The target is a DUF192 domain-containing protein from Hyphomicrobiales.

Target sequence: MLLLLMTVISSGNPVFANADEVRILTKGGEHVFRTTVADTDDRRARGLMFRRSMAADDSMLFDFRSEQPVFFWMKNTFVPLDMIFVKSDGAIAHIHHDAVPQSETIIPSGQPVRYVLEVVAGTARRLGLVTGDRIVHPVIKP

Starting binder: AFFVLNVSEKDLARAMELVKGRKKELEGMTREELYEELKDEDVFKDNPQLLAAMVAQIVAEQEEQQ

Predicted starting complex, target first:
């Protein structure tokens, strides 16, 4: 039964996210982004560094494996980004808008979080994202 | 990974300053050499997660600058 459910889900049910997509649930609707998960020291350290461009529907989902205070920066990062800090249950805790390219200023999470979703700067305002909106991805277990 | 058992914003800033000040000495080192070179610095001795994160940052920068 579980295998049959997984097969039906994987064969055509569009509501089940795959690892290559992240969904943001807002009062205004559901928004789908392509995503890469950064869940190792090396992937998190590189992040979106050195990229010259980023599509409006691209993202990176950082997974720190547990809730903890985290610190970000824009060193070697040329694309302006919004940083969306997310609790272990998928709820948005804090949004840092318009992170400045190449800045070495430390951007703290302000509270313990497990995930950070980076998107092109301006995205959070365009979608009306607020604290408490939800992020959905297979790695996030509500 | 930034695990934060004993990492403060102040300690992170100290680690960043230390690595920046030693950038020439650290150039060309492998991941293993970086661990050996930095592990005994005061800011890293009790913060293996911070050391791992800083070494990963250095390696990423080396790879792109090559």
């Amino acid at each position: 039964m579980l295998l049959l459910l997984m097969t039906v889900i994987s064969s055509g049910n569009p509501v089940f996210a795959n690892a290559d997509e992240v969904r943001i649930l807002t009062k205004g609707g559901e928004h789908v982004f392509r995503t890469t998960v950064a869940d190792t020291d090396d992937r998190r350290a590189r992040g979106l560094m050195f990229r010259r461009s980023m599509a409006a529907d691209d993202s990176m989902l950082f997974d720190f494996r547990s809730e903890q205070p985290v610190f970000f920066w824009m060193k070697n990062t040329f694309v302006p980004l919004d940083m969306i800090f997310v609790k272990s249950d998928g709820a948005i805790a804090h949004i840092h808008h318009d992170a400045v390219p190449q800045s070495e200023t430390i951007i703290p999470s302000g509270q313990p979080v497990r995930y950070v979703l980076e998107v092109v700067a301006g995205t959070a305002r365009r979608l009306g994202l607020v604290t408490g909106d939800r992020i959905v991805h297979p790695v996030i277990k509500p | 990974a930034f695990f934060v058992l004993n990492v403060s914003e102040k300690d992170l800033a100290r680690a960043m300053e230390l690595v920046k000040g030693r950038k020439k000495e650290l150039e060309g080192m492998t991941r293993e050499e970086l661990y050996e070179e930095l592990k005994d610095e005061d800011v890293f001795k009790d913060n293996p997660q911070l050391l791992a994160a800083m070494v990963a940052q250095i390696v990423a920068e080396q790879e792109e600058q090559q």

All structures here are modelled, so every effect on binding is a prediction, not a measurement.

What happens when the binder's valine 4 changes to glycine? The change is predicted to be helpful, and this variant becomes the parent for further changes. Val4 only grazes the target's Pro69, and Gly4 its Val70 and Phe71. However, the binder's Ala1 gains a backbone hydrogen bond with target Trp73, and its Phe2 meets target Phe72. Removing the side chain may let the binder's strand settle closer.

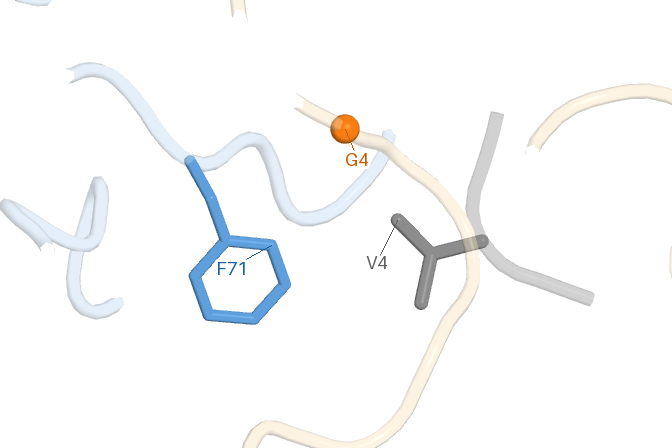
Valine 4 to glycine near target Phe71, with the old side chain gray, the new residue orange and the target blue. Each close-up shows one of several predicted models, with close polar atoms joined by dashes; the text counts only contacts that most of the models share.

What about phenylalanine 2 to tyrosine with glutamate 61 to aspartate? The pair is predicted to be very harmful, so the parent stays. In the parent, Phe2 rests against target Phe72 and Glu61 forms a salt bridge with target Lys75. An added hydroxyl might suit that greasy site poorly, or a shorter acid might fall short, but the variant cannot be placed reliably.

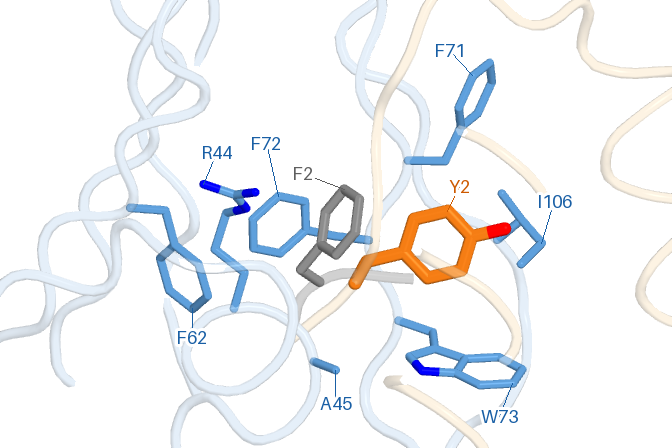
Phenylalanine 2 to tyrosine, with target Arg44, Phe62 and Phe72.

How does the binder take phenylalanine 3 to tyrosine with glutamine 49 to arginine? Predicted to be harmless but no improvement, this variant is set aside. The backbone bond with target Phe71 passes from binder residue 3 to residue 2, and Tyr3 lies against target Asp41, Arg44 and Phe64. Where Gln49 brushes target Gln68, Arg49 pairs with target Asp41 but nears the positive Arg44, so gains and losses may cancel.

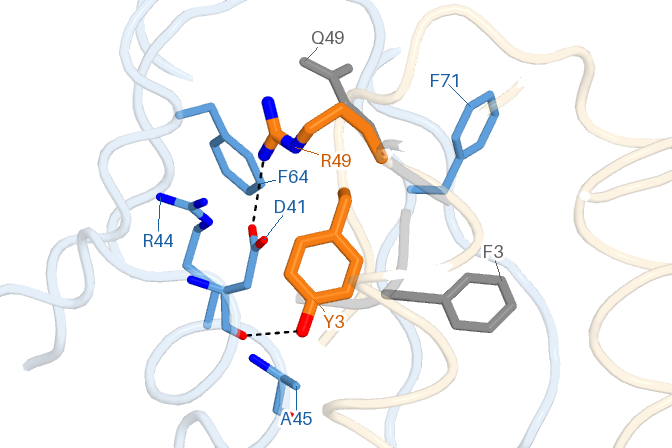
Phenylalanine 3 to tyrosine and glutamine 49 to arginine, with target Asp41, Arg44 and Phe64.

What comes of changing glutamine 49 to leucine and glutamate 64 to glutamine? The predicted effect is harmful, and the parent stands. Its Gln49 skims target Gln68, and its Glu64 leans on target Phe50. The variant has no dependable modelled position, so contacts cannot explain the loss.

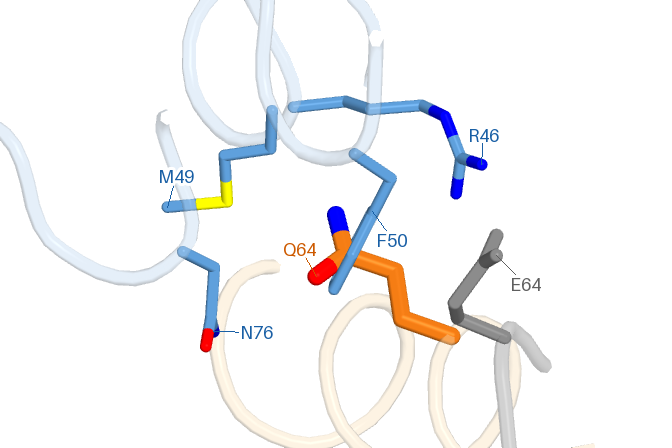
Glutamate 64 to glutamine, overlaid on the parent's pose near target Arg46 and Phe50.

What if alanine 1 goes to glutamine and phenylalanine 2 to valine? Together they are predicted to be helpful, and both are kept. Gln1 retains alanine's contacts with the target's Gly47, Met49 and Trp73, adds Arg46 and Leu48, and hydrogen-bonds to Glu118 and the Leu48 backbone. Val2 still touches target Phe72 and also nestles against Arg44, Phe62 and Phe64. Both seem to fit more fully, though neither can be credited alone.

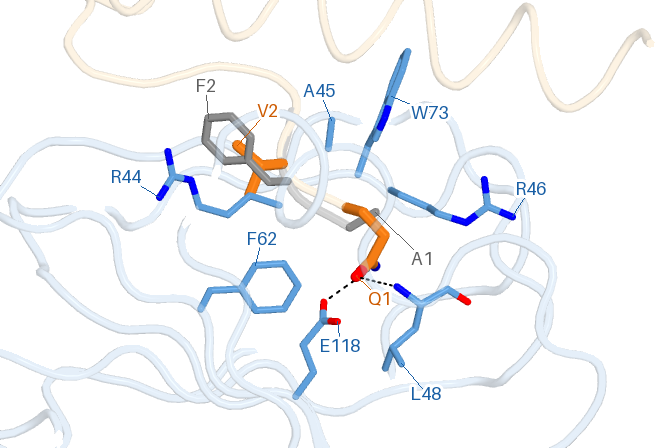
Alanine 1 to glutamine and phenylalanine 2 to valine, with target Arg44, Leu48, Phe62 and Glu118.

How does glutamine 1 to aspartate fare? It is predicted to be very harmful and is dropped. Gln1 hydrogen-bonds to target Glu118, whereas aspartate is shorter, lacks the amide donor and would bring a negative charge toward that acid. Repulsion is plausible, although the variant's placement is too uncertain to show it.

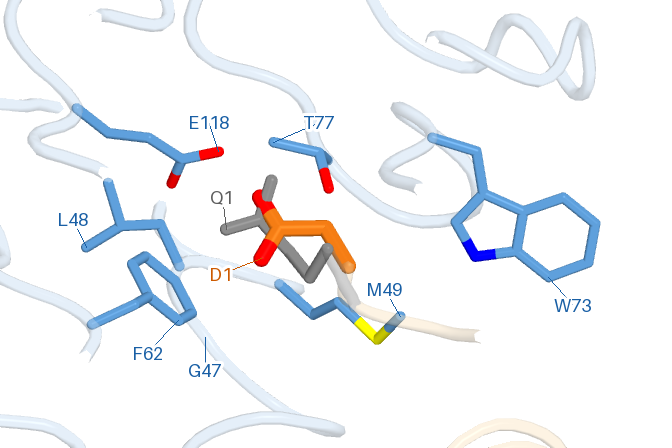
Glutamine 1 to aspartate, with target Leu48, Met49 and Glu118.

What does phenylalanine 3 to valine do? This change is predicted to be very helpful and enters the parent. Both residues form a backbone bond with target Phe71, but Phe3 reaches the target's Trp73 and Ile106, while Val3 sits against Phe71, Phe72 and Trp73. The binder's Ile-sized neighbour Met16 also regains contact with Trp73. Valine favors strands, and its smaller bulk may let the helices approach.

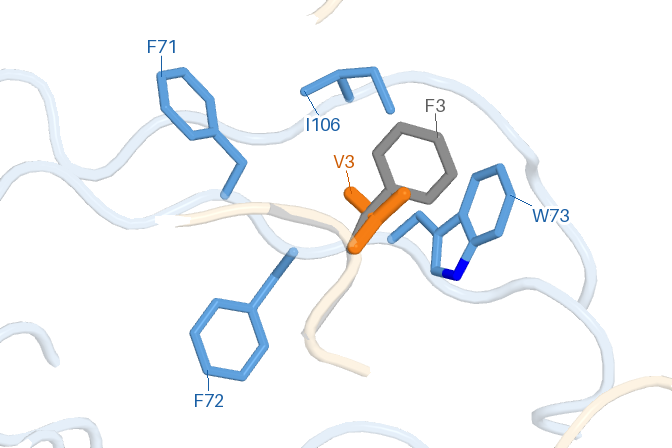
Phenylalanine 3 to valine, with target Phe71, Phe72, Trp73 and Ile106.

Does changing glutamine 57 to leucine matter? It is predicted to be harmless, with no advantage, so glutamine stays. Either side chain lies against target Trp73, which suggests that extra hydrophobicity adds little here.

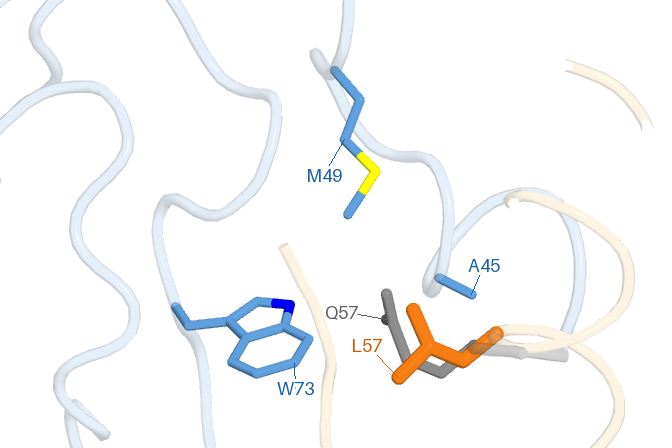
Glutamine 57 to leucine, with target Ala45, Met49 and Trp73.

And valine 59 to isoleucine? The prediction is again neutral, and the parent is unchanged. Neither residue makes lasting contact with the target, so the added carbon probably has nothing there to act on.

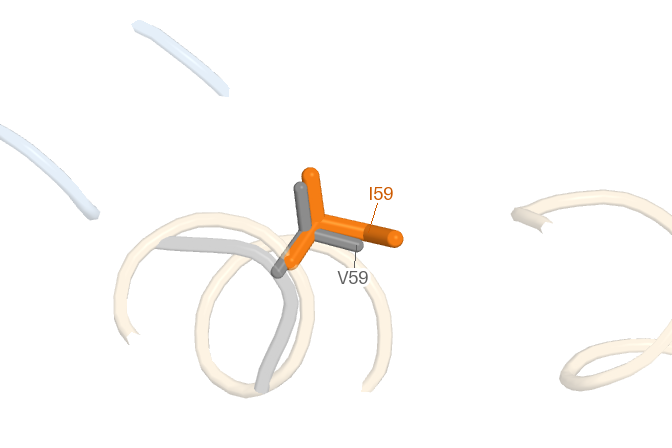
Valine 59 to isoleucine, with no target residue near enough to draw.

What follows from methionine 16 to isoleucine with alanine 60 to valine? The combination is predicted to be helpful and becomes the parent. Ile16 keeps methionine's contacts with target Trp73 and Ile106. Ala60 touches only target Ala45, while Val60 also reaches Arg46 and Phe50, and the binder's Gln57 gains a hydrogen bond to the Ala45 backbone. Fuller packing may explain the gain, but neither change is tested alone.

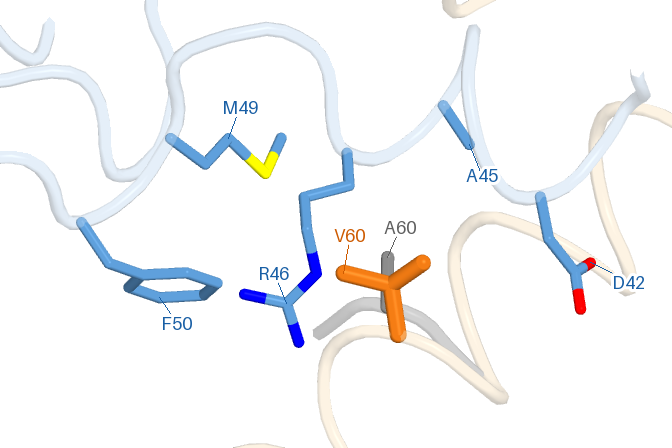
Alanine 60 to valine, with target Ala45, Arg46 and Phe50.

What is the effect of alanine 52 to histidine? The swap is predicted to be harmless, but brings no benefit and is not kept. Both residues only skirt target Asp41, apparently at the edge of the interface.

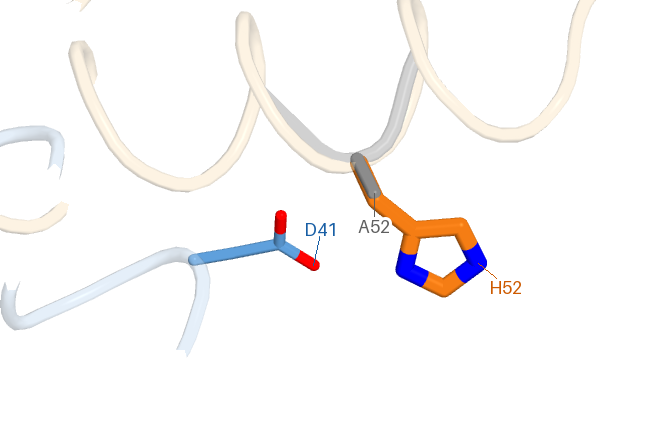
Alanine 52 to histidine, beside target Asp41.

How about valine 7 to leucine? This variant is predicted to be very harmful and is discarded. Both residues touch target Phe71 from the loop after the strand. Elsewhere, binder Val60 loses target Ala45, while binder Lys20 gains a salt bridge with target Glu104. These contacts do not account for so large a drop.

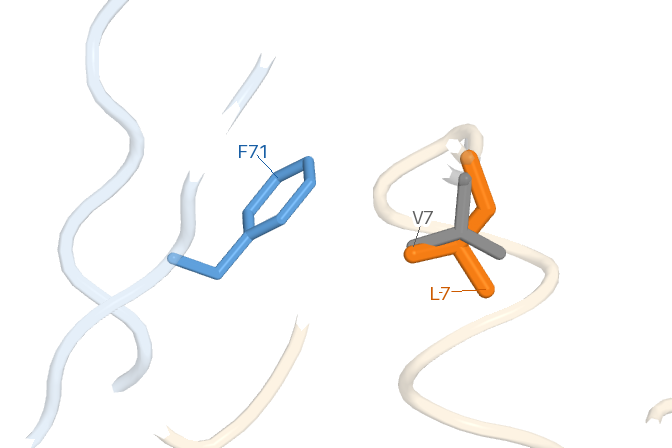
Valine 7 to leucine, beside target Phe71.

What happens with alanine 56 to valine and glutamine 57 to arginine? The pair is predicted to be harmful, leaving the parent in place. Val56 meets target Asp41 and Asp42, as alanine does. Arg57 stays on target Trp73 but gives up glutamine's bond to the Ala45 backbone and approaches the target's Lys75. Like charges may repel, though Val56 could share the blame.

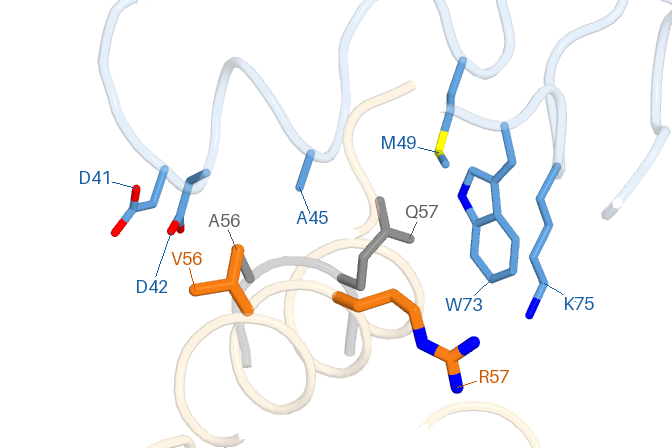
Alanine 56 to valine and glutamine 57 to arginine, with target Asp41, Asp42, Trp73 and Lys75.

Where does glycine 4 to alanine lead? Adding the methyl group is predicted to be harmful, so glycine remains. The backbone bond with target Phe71 survives, but binder Gln57 loses target Ala45 and binder Val60 loses target Phe50. Since glycine also outdoes valine here, even a small side chain may disturb how the binder sits.

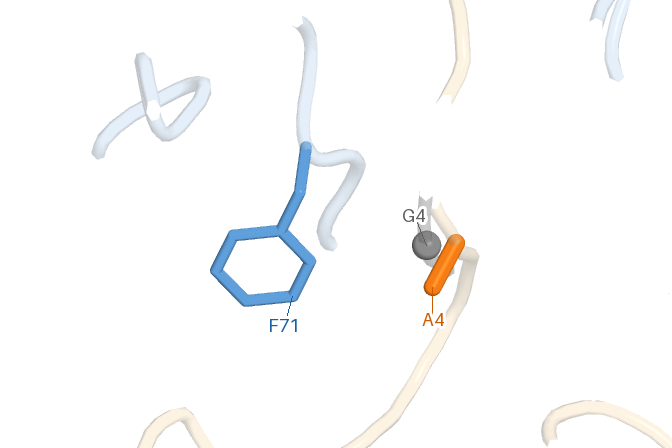
Glycine 4 to alanine, beside target Phe71.

What if valine 2 goes to glycine and glutamate 61 to alanine? The result is predicted to be very harmful, and neither change is kept. Gly2 holds the backbone bond with target Arg44 but loses valine's packing against Arg44, Phe62, Phe64 and Phe72. Ala61 forfeits the salt bridge with target Lys75 and the hydrogen bond to Asn76. Either loss, or both, could be responsible.

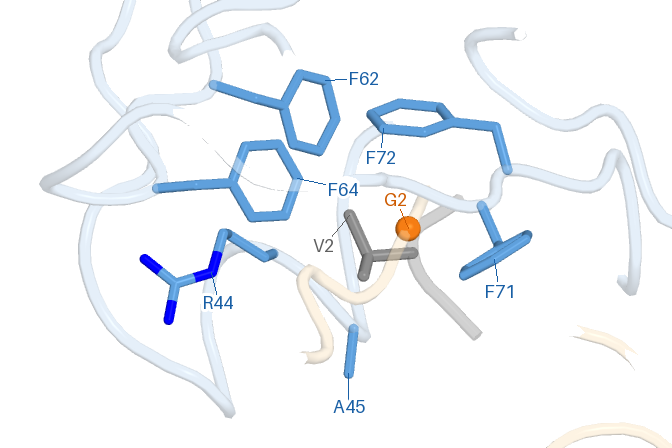
Valine 2 to glycine, with target Arg44, Phe62, Phe64 and Phe72.

How do valine 7 to tyrosine and glutamate 63 to glycine fare? They are predicted to be very harmful together, and the parent is retained. Tyr7 only grazes target Phe71, where valine sits snugly, and Gly63 loses a faint contact with target Arg46. The binder shifts, and its Gly4 loses the backbone bond with Phe71. The ring may be too bulky, or glycine may loosen the third helix.

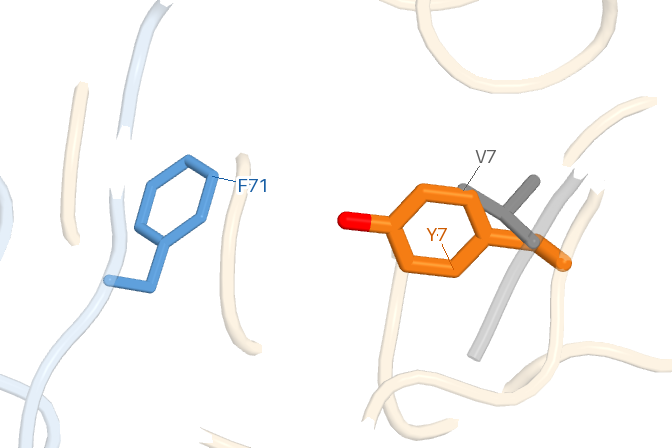
Valine 7 to tyrosine beside target Phe71, with the parent overlaid on the new pose.

The best design carries Gln1, Val2, Val3, Gly4, Ile16 and Val60, and is predicted to bind far better than the start.

Its sequence is: QVVGLNVSEKDLARAIELVKGRKKELEGMTREELYEELKDEDVFKDNPQLLAAMVAQIVVEQEEQQ

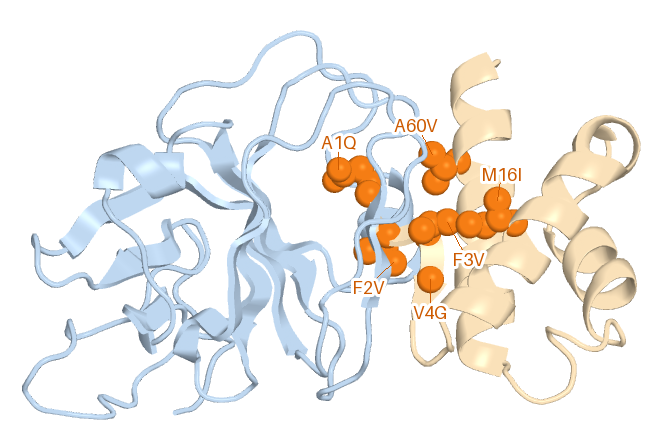
The final complex, with the target pale blue, the binder pale orange and side chains that differ from the start as orange spheres.

Against this target, the predictions favor a binder strand whose backbone pairs with the target's Arg44, Pro69, Phe71 and Trp73. Along it they prefer a neutral hydrogen-bonding glutamine at position 1 near target Glu118, compact valines at 2 and 3 among the target's aromatic rings, glycine at 4, and valine at loop position 7 against Phe71.

From the helices, the favored design sets hydrophobic Leu12 and Ile16 on target Ile106, and Val60 on target Ala45, Arg46 and Phe50. Position 57 accepts glutamine or leucine against target Trp73. The binder's Arg31, Glu61 and Glu64 complement the target's Asp42, Lys75 and Arg46, respectively, though none is tested alone.

The predictions disfavor an acid at position 1, a side chain at 4 and residues larger than valine at 7. Less certainly, because the changes come in pairs, they also argue against tyrosine or glycine at 2, a positive charge at 57, and shortening or removing the acid at 61.